A glutamate on a strand of the ribonuclease P protein component from Zavarzinella stood out in the site addressed by this nanobody. Two nearby loops and several charged helical residues made up much of the remaining surface. Every structure and effect reported here was computed rather than measured.

Target sequence: MPRFRPYEHLRRAADFQAVYDRRRSAANGILVVYARENGMAYSRVGLSVSKKFGSAVRRNRIRRLLREAYRLSKEELPTGYDFVLVPRPRDDYALGDIRESLGKLVKQAVKKIEKDAQEPKPAEEPT

Starting nanobody: QVQLQESGGGLVQAGGSLRLSCAASGNISGIFASGWYRQAPGKERELVAGISRSGNTNYADSVKGRFTISRDNAKNTVYLQMNSLKPEDTAVYYCAVYKRPGSVWGRLYEYWGQGTQVTVSS

The two are predicted to dock like this:
């Protein structure tokens, strides 16, 4: 049974910011996935749930659903990445739809990162 | 099939600096991440710093701002610059390298060095 261990959670604001600063993401009508290579043997995931979802209870329910989707999917997902999951506001969420979106969007975001590794990077800083 | 040679450990006074090196040889294609781990007596091995193929880094909270991981691709060598050392940093430091042959979804292979002792006296 897949487990979602505490060390696999992205919690610090600076770590979220590092993922956003990588500027590699994919999105659909359900979810936005941001990704960054993390230099570790395992992946971490952070959740960013907007206050516009309503009460703390409602936001916590959405967080639990996202965690469950990740836990059930993680063996099929690549390792060595920090992910930030941003759910889009919707009236309802089905676990299966979240899992399908998560799998597709992670693959898309990681593919962009892998493409960067195969291409020459800009070598100079702006002055 | 990857050999890792660590160097640069030793005894240092608190507040001092050390630079660890980890030279990789053998079949080094396909490495997606490299890092430094440490293990103090009676404790579990813990991540100190990691660096991805693209240069993205990650640090344990206890070393942020004091330690810097870097890589020289021409020499296939990863460095850990350790500044402002504390007695709590005393441990055996291990280099690790991670490969995924074929694709990012392939099986993870881990390679480890023998370890180098770092001792920080007060």
């Amino acid at each position: 049974m897949p487990r979602f261990r505490p060390y696999e959670h992205l919690r610090r604001a600076a770590d979220f910011q590092a993922v956003y600063d990588r500027r590699r993401s994919a999105a659909n009508g359900i979810l936005v996935v941001y990704a960054r290579e993390n230099g570790m043997a395992y992946s971490r995931v952070g959740l960013s749930v907007s206050k516009k979802f309503g009460s703390a209870v409602r936001r916590n329910r959405i967080r639990r659903l996202l965690r469950e989707a990740y836990r059930l999917s993680k063996e099929e997902l690549p390792t060595g990445y920090d992910f930030v999951l941003v759910p889009r506001p919707r009236d309802d969420y089905a676990l299966g739809d979240i899992r399908e979106s998560l799998g597709k969007l992670v693959k898309q975001a990681v593919k962009k990162i892998e493409k960067d590794a195969q291409e020459p990077k800009p070598a100079e800083e702006p002055t | 099939q990857v050999q890792l040679q660590e160097s640069g450990g030793g005894l240092v006074q608190a507040g001092g600096s050390l630079r660890l090196s980890c030279a990789a040889s053998g079949n080094i294609s396909g490495i997606f991440a490299s890092g430094w781990y440490r293990q103090a007596p009676g404790k579990e091995r813990e991540l100190v710093a990691g660096i991805s193929r693209s240069g993205n880094t990650n640090y344990a909270d206890s070393v942020k701002g004091r330690f810097t991981i870097s890589r020289d691709n021409a020499k296939n060598t990863v460095y850990l610059q350790m500044n402002s050392l504390k007695p709590e940093d005393t441990a055996v430091y291990y280099c690790a390298v991670y490969k995924r042959p074929g694709s990012v979804w392939g099986r993870l292979y881990e390679y480890w060095g023998q370890g180098t002792q770092v001792t920080v006296s007060s």

Residues were numbered sequentially along each chain, not by an antibody scheme. Initially, the binder's CDR2 contacted the glutamate, target E37, while CDR1 lay against target G39 and CDR3 reached target A41 and T79. Each trial made replacements in the template, meaning the best design up to that point.

## Trial 1

Once F32Y/N56Y/G106Y was made, the binder was predicted to grip the target more loosely than the template did. In the template, binder F32 in CDR1 grazed target M40, T79 and G80, and binder G106 in CDR3 had no stable contact. Binder N56 in CDR2 rested on target R36 and hydrogen-bonded to the E37 backbone. The variant could not be placed reliably, leaving the cause unknown, and was discarded.

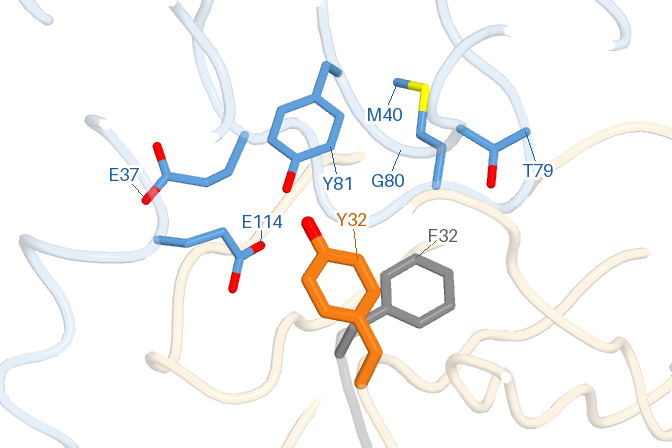
F32Y is shown near target M40, T79 and G80, with the old side chain gray, the new one orange and target residues blue. Dashes in these pictures mark polar contacts in a single prediction; the text goes by what most predictions agree on, which may be fewer bonds.

## Trial 2

In the predictions, F32Y/S54T/G106Y appeared to compromise binding. Binder S54 in CDR2 had hydrogen-bonded to target E37. Threonine retains a hydroxyl, but the modelled complex was too uncertain to show whether the bond survived. The starting design remained the template.

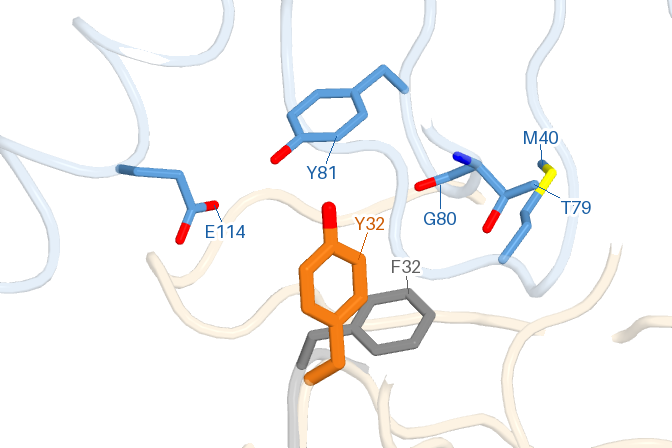
F32Y is shown near target M40, T79 and G80, with the variant laid onto the template's pose.

## Trial 3

The computed outcome of F32Y/G106Y/L108Y for engagement of the target was an improvement. Where phenylalanine had only brushed the surface, binder Y32 lay against target A41, T79 and G80 and hydrogen-bonded to T79 and the A41 backbone. In CDR3, Y106 covered target E75, E76 and L77, while binder Y108 kept leucine's contact with target A41 and added T79. Binder A33 also gained target M40, and binder V104 lost target E114.

Tyrosine plausibly suited these loops by offering both a broad ring and a hydroxyl. However, F32Y/G106Y had not sufficed in the earlier combinations, and L108Y was not tested alone, so the gain belonged to the set. All three replacements were carried forward.

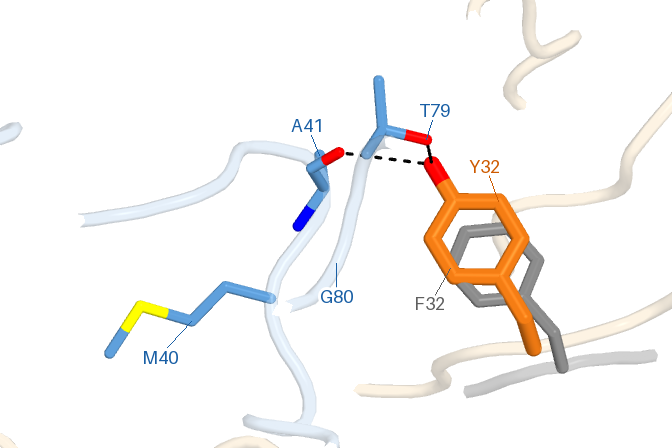
F32Y is shown with target M40, A41, T79 and G80.

## Trial 4

Predicted engagement of the target by the S54L/Y106F/R107I variant waned sharply. Binder S54 had bonded to target E37 through both side chain and backbone, binder Y106 had covered target E75 to L77, and binder R107 had scarcely reached target T79. No dependable arrangement emerged. Placing leucine, which lacks a hydroxyl, beside a carboxylate was one possible cause. The template was retained.

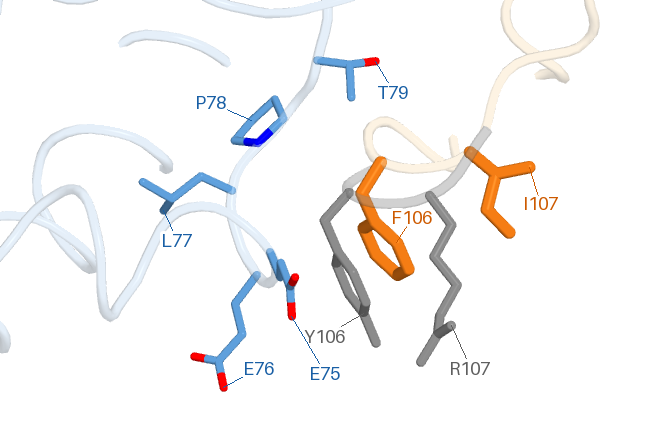
Y106F and R107I are shown along target residues E75 to T79.

## Trial 5

With Y32P/A33S/S52A in place, the binder was expected to hold the target far more loosely than the template did. Proline removed the ring and hydroxyl that binder Y32 had presented to target A41, T79 and G80. Binder A33 had sat against target G39 and M40, and binder S52 against target E37. Losing the tyrosine probably mattered, but the variant's position was unresolved and no replacement was isolated. None was kept.

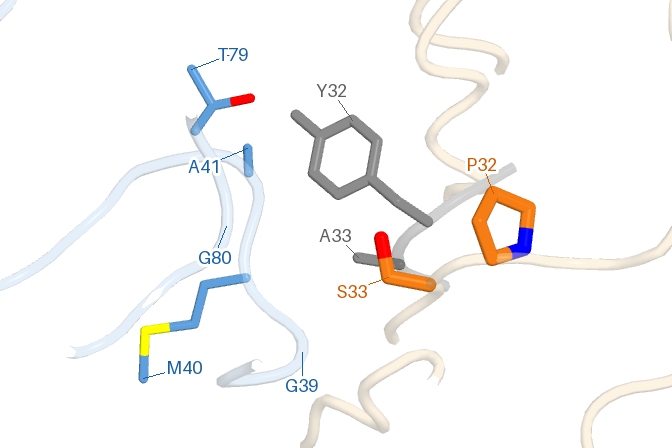
Y32P and A33S are shown near target G39, M40, A41, T79 and G80, with the variant superimposed on the template's pose.

## Trial 6

As modelled, R100L appeared to compromise binding severely. Binder R100 in CDR3 had hydrogen-bonded to both the side chain and backbone of target T79, which a leucine side chain cannot do. This single replacement left no credible complex, suggesting that those bonds helped anchor CDR3. Arginine was retained.

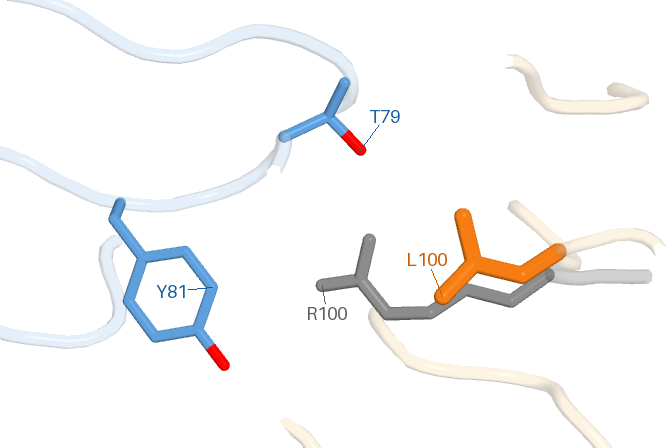
R100L is shown beside target T79 and Y81.

## Trial 7

For target engagement, the predicted result of S54T/Y98F/Y109E was a gain. Binder T54 kept a hydrogen bond to target E37 and added packing against E37 and A117, plausibly through its extra methyl group. In CDR3, F98 met target A41 as tyrosine had, and binder position 109 had no persistent contact before or after. The backbone of binder T57 gained a hydrogen bond to target R36, while binder N58 lost its packing against target M40. The individual contributions could not be separated, and all three replacements entered the template.

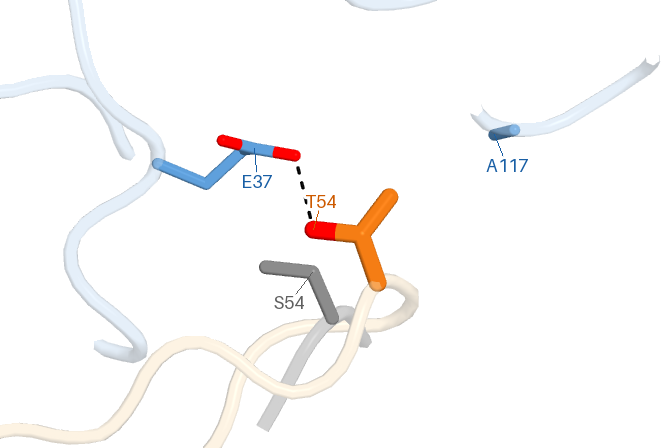
S54T is shown with target E37 and A117.

## Trial 8

Modelled engagement by the I51N/N58Q/F98Y variant fell steeply. Binder N58 in CDR2 had hydrogen-bonded to the backbone of target N38, whereas the longer glutamine only skimmed target D15, N38, M40, R44 and D82. Binder position 51 still grazed target G39, and binder position 98 still met target A41. The lost bond may have contributed, as may an effect of the polar N51 on the binder's own fold. The variant was set aside.

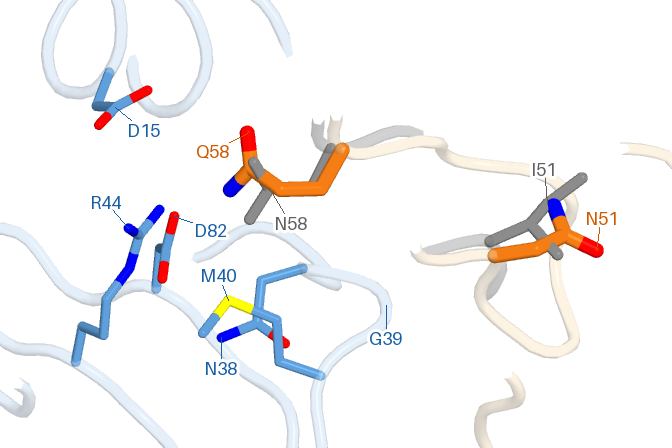
N58Q and I51N are shown with target D15, N38, G39, M40, R44 and D82.

## Trial 9

Once N56Y was made, the binder was predicted to grip the target more tightly than the template did. Asparagine had rested only on target R36, whereas tyrosine spanned target R22, R36 and E37, although binder T54 ceased to pack against that glutamate. An aromatic ring can lie along arginine side chains, which may explain the benefit. The same replacement had been part of the unfavorable set in trial 1, so that result had been a poor guide to its effect here. Y56 was carried forward.

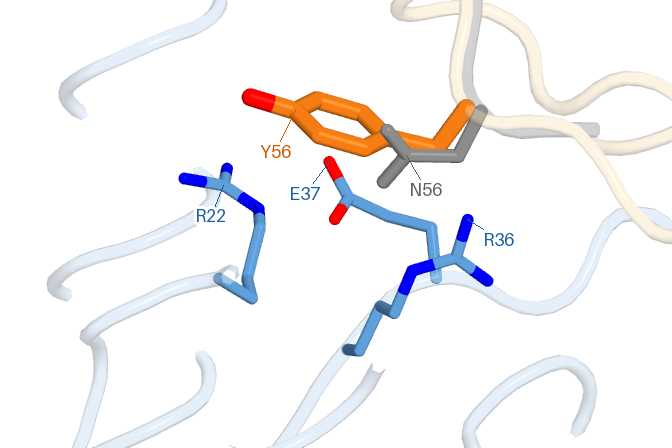
N56Y is shown with target R22, R36 and E37.

## Trial 10

By computation, G50M/G55R/F98V appeared to weaken binding greatly. In CDR2, G50 had lightly touched target G39, and binder G55 had made no steady contact. Binder F98 had lain against target M40 and A41. The variant had no trustworthy placement. Crowding at the former glycines and the shorter reach of valine were both possible explanations, and the template stood.

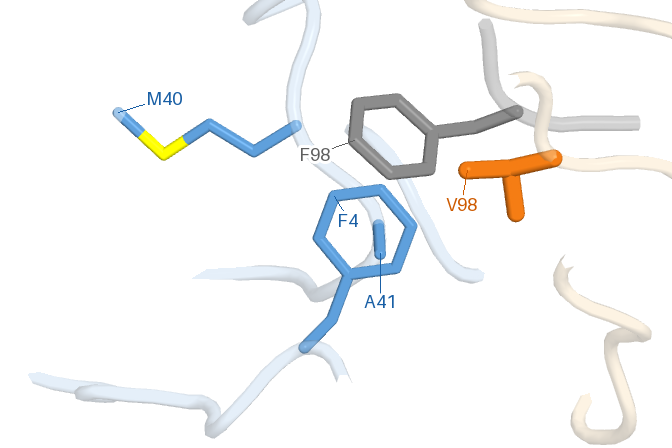
F98V is shown near target F4, M40 and A41.

## Trial 11

The predicted outcome of Y32S/Y56L/F98L for engagement was a large loss. Each replacement removed a binder ring from the interface: Y32 from target A41, T79 and G80, Y56 from target R22, R36 and E37, and F98 from target M40 and A41. The smaller side chains presumably covered these surfaces less well, although their contacts could not be established. The replacements were dropped.

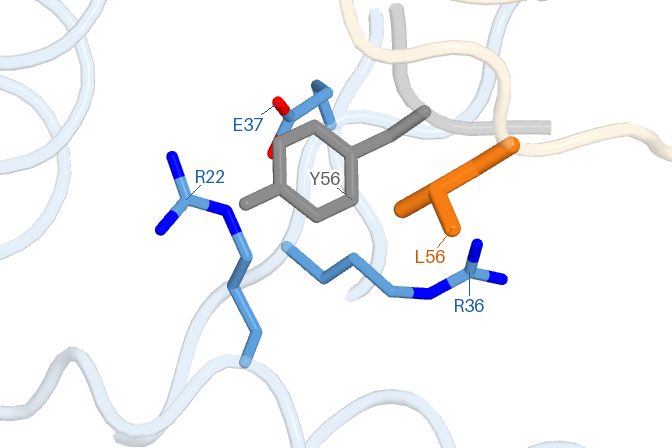
Y56L is shown beside target R22, R36 and E37.

## Trial 12

Computed engagement by the R100Y/Y106G/Y108S variant waned markedly. Binder Y100 kept a hydrogen bond to the backbone of target T79 but lost arginine's bond to its side chain. Binder G106 gave up the packing against target E75 and E76. Binder S108 only brushed target T79, where tyrosine had covered A41 and T79. Elsewhere, binder Y32 and A33 lost packing against target A41 and M40 respectively, and binder T57 lost its bond to target R36. This suggested that CDR3 helped seat the other loops. The template was unchanged.

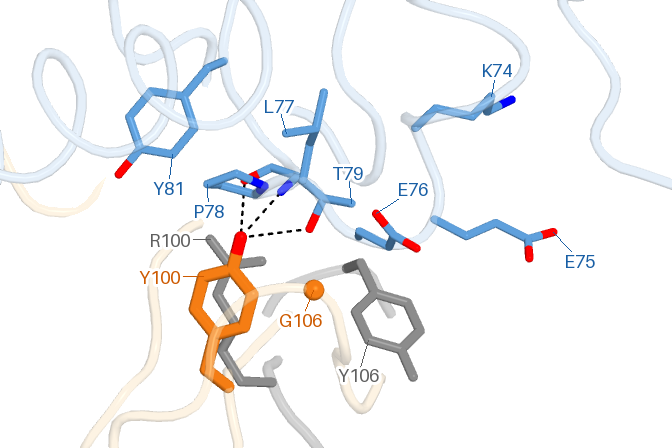
R100Y and Y106G are shown with target residues K74 to T79 and Y81.

## Trial 13

With S52K made, the binder was expected to grip far more loosely than the template. The small binder S52 in CDR2 had fitted against target E37. Lysine might have paired with that glutamate, yet no reliable complex was obtained. Limited room at this position may have outweighed any charge attraction, and serine was kept.

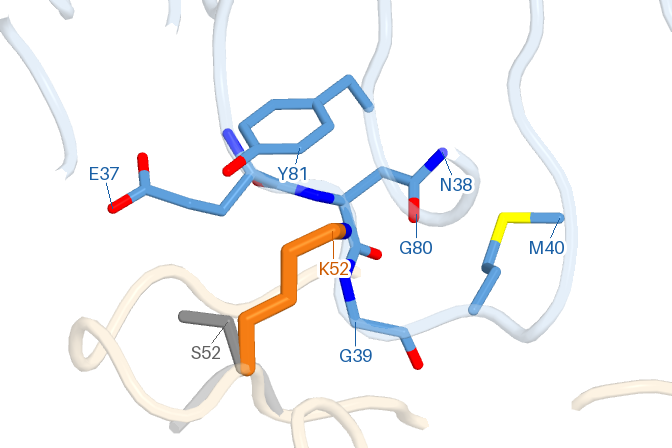
S52K is shown near target E37, N38, G39 and M40, with the variant overlaid on the template's pose.

## Trial 14

In the predictions, S52H/Y56S/T57S appeared to impair binding substantially. Binder H52 still met target E37, and binder S57 preserved the backbone bond to target R36. Binder S56 touched and hydrogen-bonded to target E37 but lost tyrosine's packing against R22 and R36. Binder W105 also lost a hydrogen bond to the backbone of target E76.

A new salt bridge from binder R53 to target E114 and contact between binder Y106 and target L77 evidently did not compensate. The result was consistent with a role for the ring at position 56 without isolating it. The variant was not adopted.

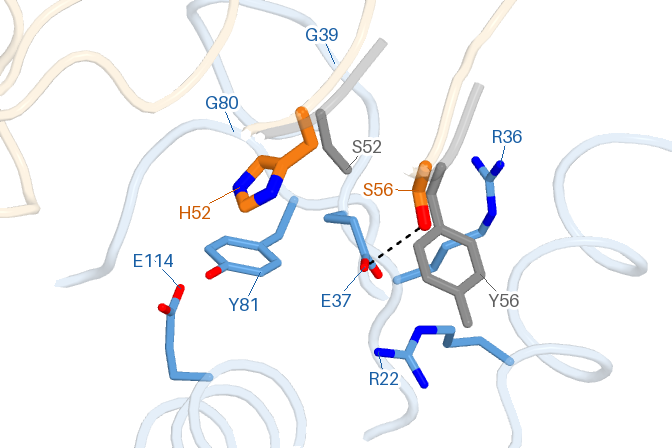
Y56S and S52H are shown with nearby target residues, including R22, R36 and E37.

## Trial 15

The modelled effect of G50Y/T54V/Y56F on engagement was a heavy loss. Valine removed the hydroxyl that binder T54 had offered target E37, and tyrosine added bulk where binder G50 had approached target G39. Phenylalanine kept the ring that had covered target R22, R36 and E37, but not its hydroxyl. The complex was too uncertain to distinguish these possible causes, and the template was retained.

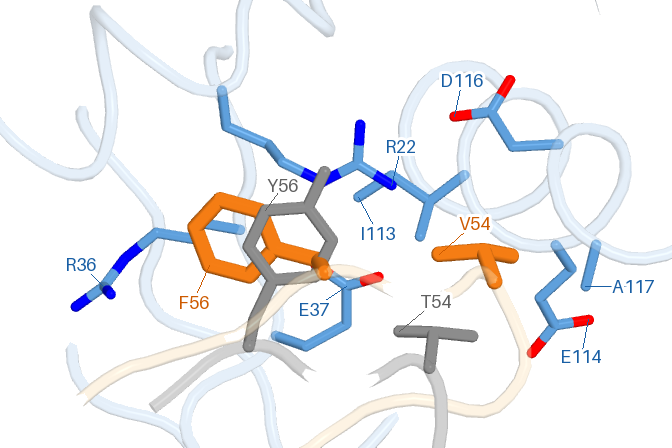
Y56F and T54V are shown near target R22, R36, E37 and A117.

## The resulting design

The best design was the template established in trial 9. It carried F32Y/S54T/N56Y/Y98F/G106Y/L108Y/Y109E and was predicted to bind far better than the starting nanobody, with a confidently modelled interface.

Final sequence: QVQLQESGGGLVQAGGSLRLSCAASGNISGIYASGWYRQAPGKERELVAGISRTGYTNYADSVKGRFTISRDNAKNTVYLQMNSLKPEDTAVYYCAVFKRPGSVWYRYEEYWGQGTQVTVSS

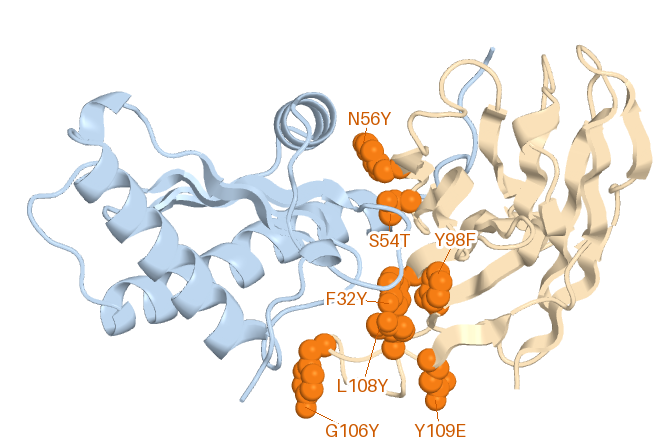
The whole final complex is shown with the target pale blue, the binder pale orange and side chains that differ from the start as orange spheres.

## What the predictions favored

The predictions favored aromatic cover of the target's loops, combined with hydrogen bonds around target T79. Binder Y32 and R100 supplied such bonds, F98 and Y108 covered target A41, and Y106 lay on target E75 and E76. Along the target's strand, the preferred binder residues were a small serine at 52, a hydroxyl-bearing threonine at 54 facing target E37, and tyrosine at 56 across target R22 and R36. Binder W105, L47 and D61 also contributed contacts, with target P78, M40 and R12 respectively, but were never varied.

Single replacements supported tyrosine at binder position 56 and argued against leucine at 100 and lysine at 52. Less directly, the combined trials argued against stripping the binder's interface rings, removing the hydroxyl at 54 or adding bulk at G50.